# A nanobody against an archaeal lipoate–protein ligase

The starting design was a nanobody (VHH) that sat across the loops and neighbouring strands and helix of an archaeal lipoate–protein ligase, using its framework as well as all three CDR loops. Every structure and every statement about binding here comes from computation, and none from experiment.

Target sequence: MMDLSKTKQGIHKSRGGLIRSFVTIENGIIKDITISGDFFLFPEEAIFKVSERLKGAPANREKLQKNIEETYRREKIQSPGTSPVDFTESIMKALEG

Starting nanobody: QVQLVESGGGMVQPGGSLRLSCAASGFTLRDYRNSWVRRAPGKGPEWVSTIEPDDGDKNYADSVKGRFTISRDNAKNTLYLQMNSLKPEDTALYYCAAKNEDRIRSHWGQGTQVTVSS

Modelled complex:
């Protein structure tokens, strides 16, 4: 369960939609993350796989992007107008806050 | 019953024009981010254009800027794509789509074929 008092929000507008990230960080590690927005992603439920695999990841731009890229490969994600870079930007905006 | 139905596709010579329509039923288009997405033979989906909810901002892929115009008629609950100066590389199945932040599922039409060839 996400502790809303310590949750940071990042917003990034990709060409294919707005990406909103809610992130909790502990000791430089993503403790919890929820991603929402009006972007298009197939399969639609794979957004939860993106969030799940980010839990426990180092809060570092390069590592976050590579993590998301791997999830894209594993889940065969297609997201017209939106890419792992865009999700990374949303998360980094939450972290840089 | 939620539905998006595209129409207006066809065959056209390079340099020609077509106007695609996408009629929505079961929901109000202007409450959603509306987009055109195309799929060329053997390729994945490519984003073409987006119009923001209500009469918001319009955005285009670089490959179509200046040639395509997205618009929405809220009274008819219909999305449009005016395509001018068409090129063979515009050949694709064109889909309209709608999504908002409140729902995980997008709404998609079944697509309308556009073929640009001599």
């Amino acid at each position: 369960m996400m502790d809303l008092s310590k949750t940071k929000q990042g917003i990034h507008k990709s060409r294919g939609g707005l990406i909103r990230s809610f992130v909790t960080i502990e000791n430089g590690i993503i403790k919890d993350i929820t991603i929402s927005g009006d972007f298009f992603l197939f399969p639609e439920e794979a957004i939860f796989k993106v969030s799940e695999r980010l839990k426990g990841a180092p809060a570092n731009r390069e590592k976050l992007q590579k993590n998301i890229e791997e999830t894209y490969r594993r889940e065969k994600i297609q997201s017209p107008g939106t890419s792992p870079v865009d999700f990374t930007e949303s998360i980094m905006k939450a972290l840089e806050g | 019953q939620v539905q998006l139905v595209e129409s207006g596709g066809g065959m056209v010579q390079p340099g020609g024009s077509l106007r695609l329509s996408c009629a929505a039923s079961g929901f109000t288009l202007r409450d959603y981010r509306n987009s055109w997405v195309r799929r060329a033979p053997g390729k994945g989906p490519e984003w073409v254009s987006t119009i923001e909810p209500d009469d918001g901002d319009k955005n285009y892929a670089d490959s179509v800027k200046g040639r395509f115009t997205i618009s929405r008629d809220n009274a008819k609950n219909t999305l449009y794509l005016q395509m001018n100066s068409l090129k063979p590389e515009d050949t694709a199945l064109y889909y309209c789509a709608a999504k908002n932040e409140d729902r995980i599922r997008s709404h998609w039409g079944q697509g309308t074929q556009v073929t640009v060839s001599s």

Residues are numbered sequentially along each chain, without an antibody numbering scheme.

At the centre, the target's F40 lay among the binder's S35, A97, K99, S106 and W108. Binder framework residues V37, P45 and W47 covered the target's P80. Around these largely nonpolar contacts ran salt bridges, from the binder's E52, D62, E101 and R105 to the target's K13, R15, R20 and E44, respectively. This design served as the first lead.

## Around the target's D38, F40 and E44

Round 1 tried R33Y+I104R. The binder's R33, in CDR1, had rested against target D38, while I104, in CDR3, had only grazed target E44. Computed binding went down sharply, and the nanobody could no longer be placed reliably on the target. A rigid ring at 33 or another positive charge at 104 may have fitted poorly, but the two effects could not be separated.

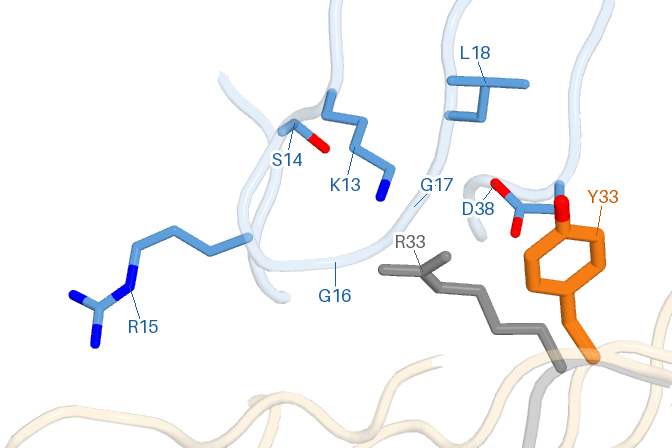
R33Y near target G16, G17 and D38, with the old side chain in gray, the new one in orange and target residues in blue. Only one of the repeated predictions is pictured each time, with dashes for its possible hydrogen bonds; the discussion ignores those that don't recur across predictions.

Round 2 made R105H in CDR3, replacing the arginine that formed a salt bridge with target E44. Computed binding held about level, and the edit was not kept. The histidine lay against E44 and hydrogen-bonded to it, which suggests that a close polar contact could stand in for the charge pair.

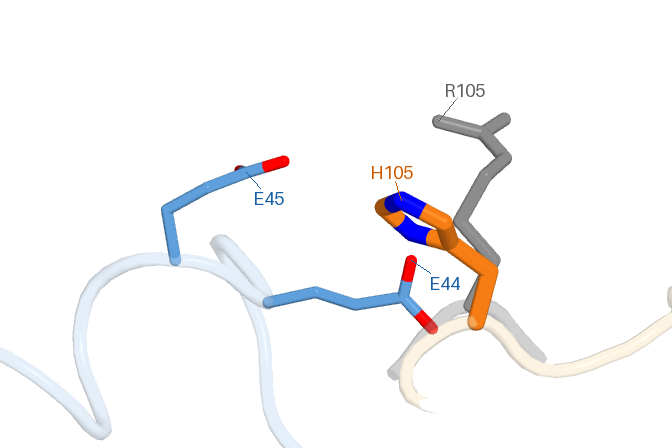
R105H beside target E44 and E45.

In round 3, A97S added a hydroxyl to a CDR3 alanine that touched target F40. Computed binding went down, so the starting design remained the current lead. No dependable model of the complex emerged. One plausible reason is that a hydroxyl next to a phenyl ring gives up water without finding a good hydrogen-bond partner.

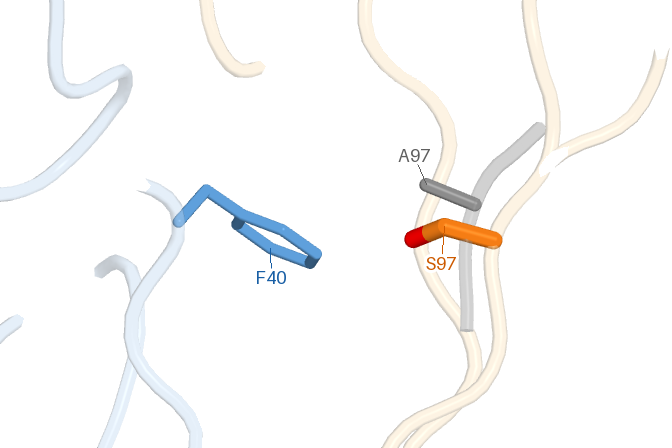
A97S next to target F40.

## The target's K13–G17 stretch and the helix at F48

Round 4 combined E52F+I104V. The binder's E52, in CDR2, had paired with target K13, and I104 had made only glancing contact with target E44. Computed binding went up, and this design became the current lead.

F52 lay against target K13 and G17, and V104 settled against target E44. The binder's D57 now made a salt bridge to K13, while its R33 and V37 gained contact with target F40. An aromatic ring can cover a lysine's hydrocarbon stem and the backbone left exposed by a glycine, so the design probably gained packing while still giving K13 a charged partner.

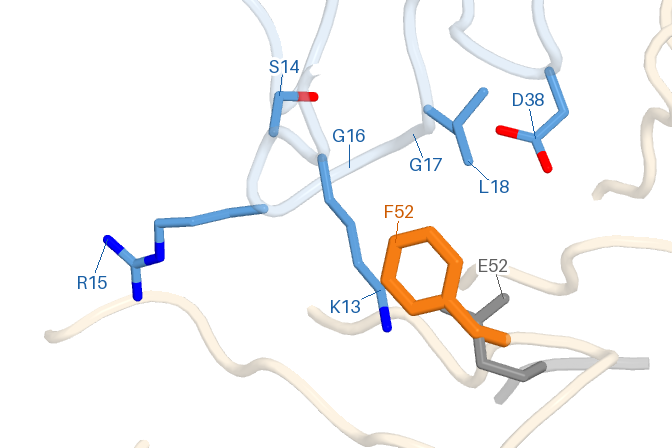
E52F among target K13, R15 and G17.

Round 5 reversed one of those edits with V104I, at the valine that touched target E44. Computed binding was essentially unchanged, and the current lead kept valine. Isoleucine reached both E44 and F48 on the target helix. Because this variant differed from the start only by E52F, it pointed to the phenylalanine as the main source of the previous gain.

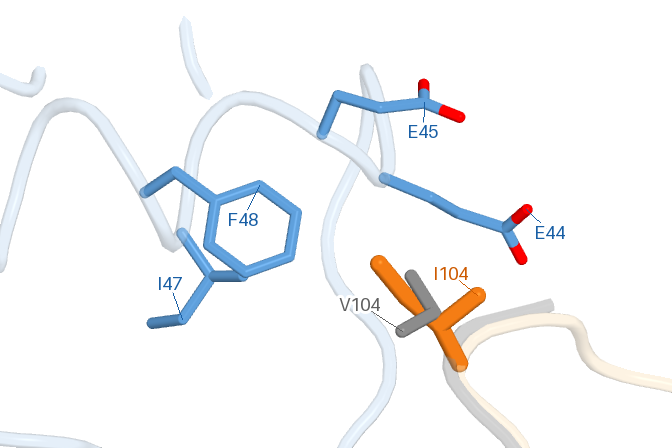
V104I by target E44, E45, I47 and F48.

Round 6 introduced N59W in CDR2, where the asparagine had leaned on target R15 and hydrogen-bonded to its backbone. Computed binding fell, and N59 stayed. The tryptophan spread over target K13, S14 and R15 but lacked that hydrogen bond, and the binder's Y60 lost its own bond to R15. New contacts from binder T50 to the R15 backbone and from binder R33 to target G16 evidently did not compensate. Well-placed polar groups seemed to matter more here than broad coverage.

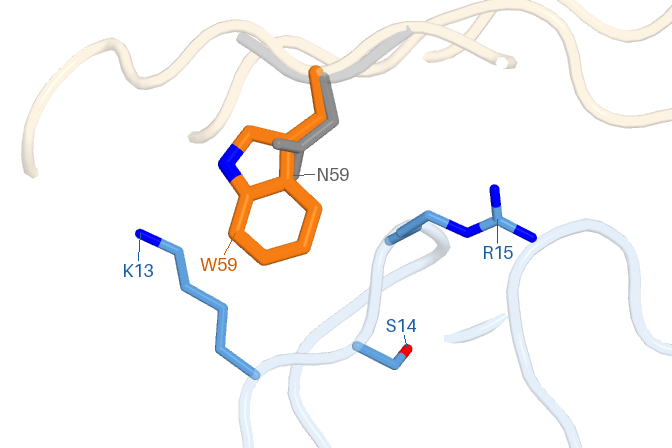
N59W alongside target K13, S14 and R15.

In round 7, T50A trimmed a CDR2 threonine that had only brushed target R15 and G16. Computed binding went down, and the edit was dropped. The alanine still skimmed R15, and binder R33 gained contact with G16, but binder N59 lost both its packing and its hydrogen bond with R15. T50 may therefore have helped position its neighbour, a role its own light contacts would not reveal.

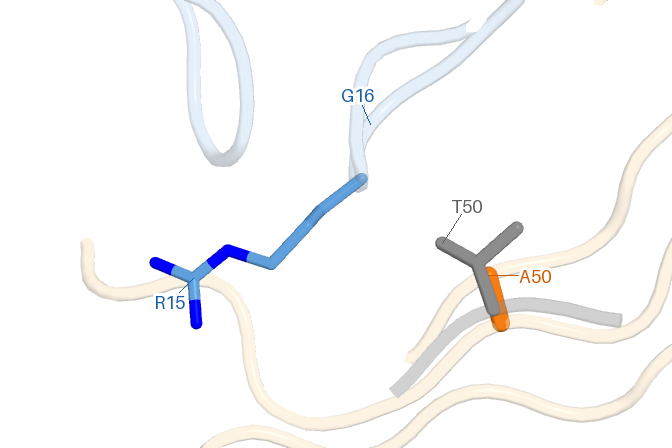
T50A near target R15 and G16.

## The target's G37–F40 stretch and its neighbours

Round 8 paired R33F+K99S. In the current lead, binder R33 hydrogen-bonded to the backbones of target G16 and D38, formed a salt bridge with D38 and touched F40. Binder K99, in CDR3, lay along D38 and hydrogen-bonded to the backbone of target G37. Computed binding dropped steeply, leaving no trustworthy bound structure, and neither edit was kept. Phenylalanine cannot make arginine's polar bonds, and serine was probably too short to reach G37, so either could have been responsible.

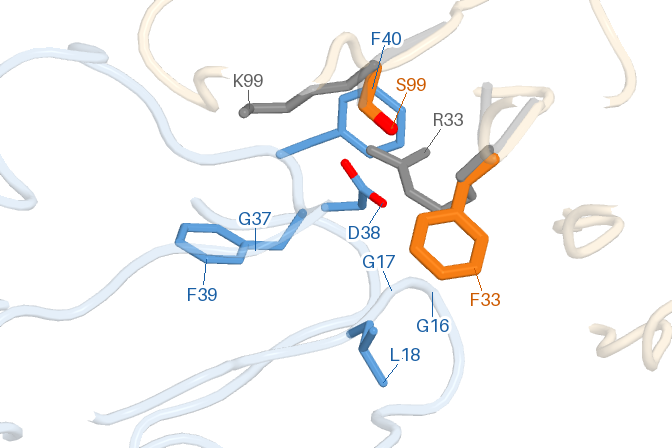
R33F+K99S with target G16, G37, D38 and F40.

Round 9 put aromatic rings at the same two binder positions with R33W+K99Y, again replacing the side chains that engaged target G16, G37 and D38. Computed binding went down by a wide margin, and the current lead stood. The binding mode was too uncertain to show contacts, though two large rings may well have crowded this stretch of target backbone.

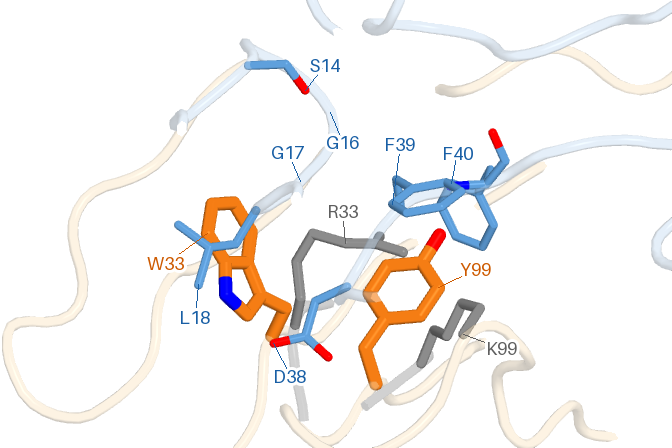
R33W+K99Y with target G16, D38, F39 and F40.

Round 10 tested N59E+K99N, changing the binder side chains that hydrogen-bonded to the target backbone at R15 and G37. The result was a large fall in computed binding, with no reliable placement, and both edits were discarded. Glutamate cannot normally donate a hydrogen bond, and asparagine lacks lysine's reach. All three designs that replaced K99 had fared badly, although each carried a second edit.

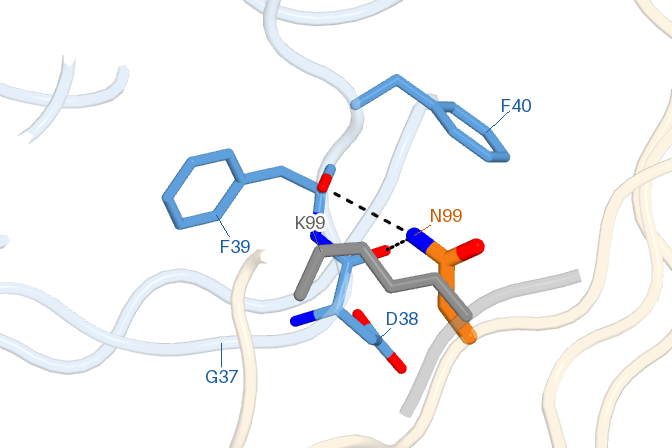
K99N near target G37, D38, F39 and F40.

In round 11, D55E lengthened a CDR2 side chain that had no lasting contact with the target. Computed binding stayed about the same, and D55 was retained. The glutamate found no steady partner either. Binder R33 lost its hydrogen bond to target G16 and its salt bridge to D38, and binder S106 slipped off target F40, hinting that those contacts contributed little on balance.

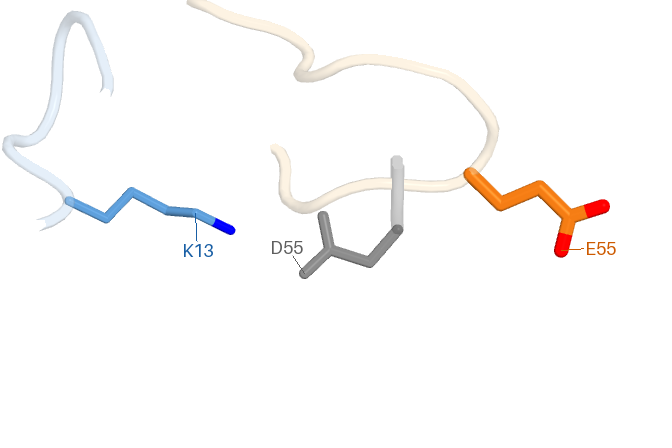
D55E with target K13.

Round 12 made R33T alone, exchanging the arginine that spanned target G16, D38 and F40 for a short polar residue. Computed binding went up substantially, and the variant became the current lead.

T33 touched target D38 and hydrogen-bonded to it. Binder T50 now met target G16, and K99 regained contact with target F40, although V37 lost it. The binder's K65 also no longer sat near the like-charged target R15. A compact side chain probably let the surfaces settle together while keeping a partner for D38. That reading also fits the poor showing of the designs with tyrosine, phenylalanine or tryptophan at 33.

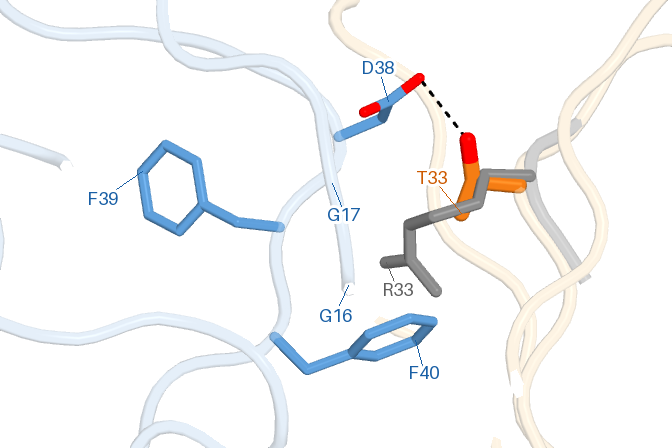
R33T beside target G16, D38 and F40.

## CDR3 and the rim of the interface

Round 13 tried R105Q+S106R in CDR3. Binder R105 had rested against target E44, while S106 had touched target F40 and hydrogen-bonded to E44 through both backbone and side chain. Computed binding went down heavily, and the pair was set aside. R106 formed a salt bridge with E44, but the serine's hydrogen bonds were gone and Q105 had no stable contact. Binder V104 also came away from target E44 and F48, and V37 from P80. The new charge pair apparently could not repay the loss of close fit.

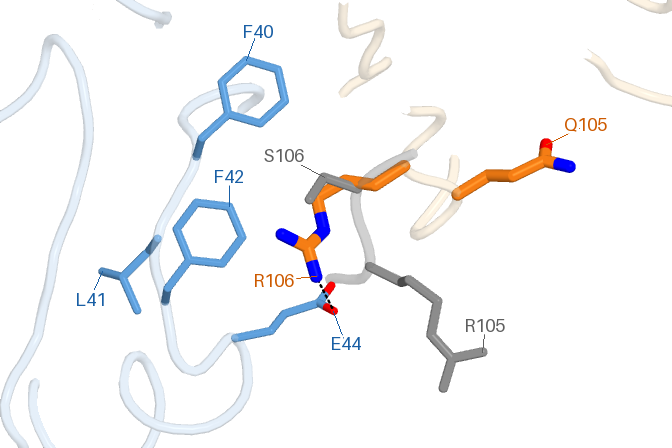
R105Q+S106R with target F40, F42 and E44.

Round 14 made N100I, at a CDR3 asparagine that had only lightly touched target G37 and D38. Computed binding fell a long way, so N100 remained. The isoleucine did not engage the target steadily. Although binder D57 gained packing against target K13, K99 lost its hydrogen bond to target G37, E101 lost contact with G37, and S106 lost a hydrogen bond to target E44. These losses along CDR3 suggest that the asparagine helped hold the loop in shape.

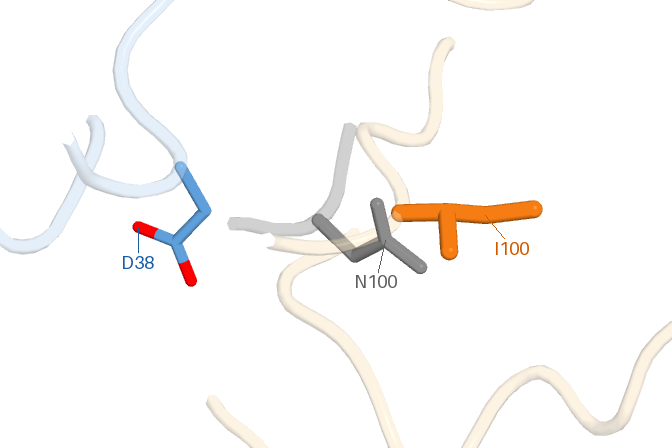
N100I near target D38.

In round 15, K58T+R103S removed positive charges from CDR2 and CDR3, at positions with no persistent target contact. Computed binding went up, and both edits passed into the current lead. Neither new side chain contacted the target steadily, but binder R105 now formed salt bridges with target E44 and E45, while V104 left E44. A shift in loop shape or overall charge might have helped, but the contacts did not show how, or which edit mattered.

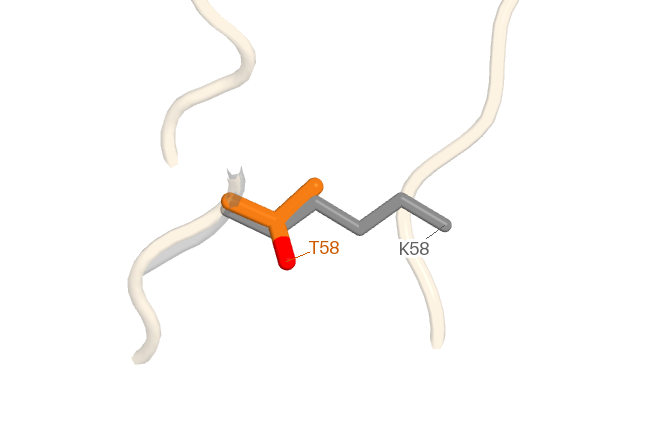
K58T, with no target residue close enough to be drawn.

Round 16 combined A98N+R105Q in CDR3. Binder A98 had just grazed target F40, and R105 had bridged target E44 and E45. Computed binding went down, leaving the current lead in place. N98 still only skimmed F40, and Q105 scarcely reached E44. Losing the salt bridges is a likely cause, though A98N may have contributed. Since histidine had been tolerated at 105 in the starting design, keeping hold of E44 may matter more than charge itself.

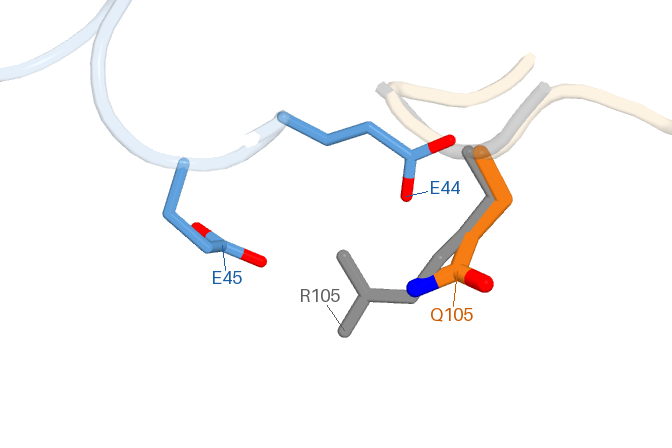
R105Q beside target E44 and E45.

## The whole interface

The best design overall came from round 15 and carried R33T+E52F+K58T+R103S+I104V. Its computed binding was far above that of the start, and its interface was predicted with confidence.

Final nanobody: QVQLVESGGGMVQPGGSLRLSCAASGFTLRDYTNSWVRRAPGKGPEWVSTIFPDDGDTNYADSVKGRFTISRDNAKNTLYLQMNSLKPEDTALYYCAAKNEDSVRSHWGQGTQVTVSS

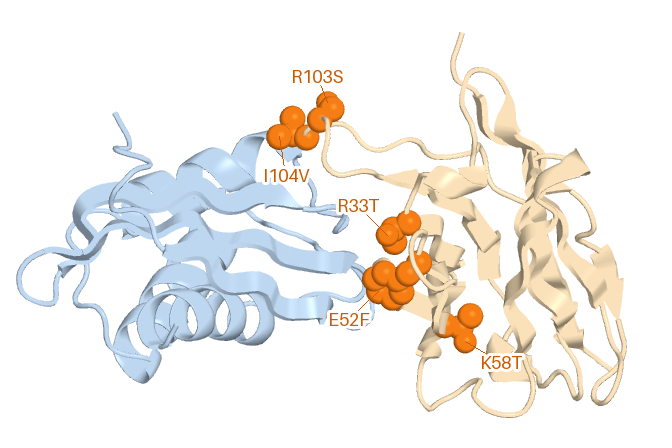
The final complex, with the target in pale blue, the binder in pale orange and side chains that differ from the start as orange spheres.

The predictions favor a binder that encloses the target's F40 with small residues at 35, 97 and 106, the stem of K99 and the ring of W108, while nonpolar framework residues at 37, 45 and 47 cover the target's P80. Facing the target's D38, they favor a short hydrogen-bonding residue such as threonine at 33, and probably a long donor at 99 to reach the backbone of G37.

Along the target's K13–G17 stretch, the preferred arrangement is an aromatic ring at binder position 52, acidic residues at 55 and 57 to pair with K13, and N59, supported by T50, to hold the backbone of R15. The target's acidic E44 and E45 suit serine at binder position 106 and a residue at 105 that stays in contact, such as arginine, while the binder's E101 pairs with the target's R20.

The predictions argue against a hydroxyl at binder position 97, a bulky ring at 59, and nonpolar replacements for T50 or N100, which seem to support their neighbours. With less certainty, because those edits came in pairs, they also disfavor rings at 33, replacing K99, glutamine at 105 and arginine at 106.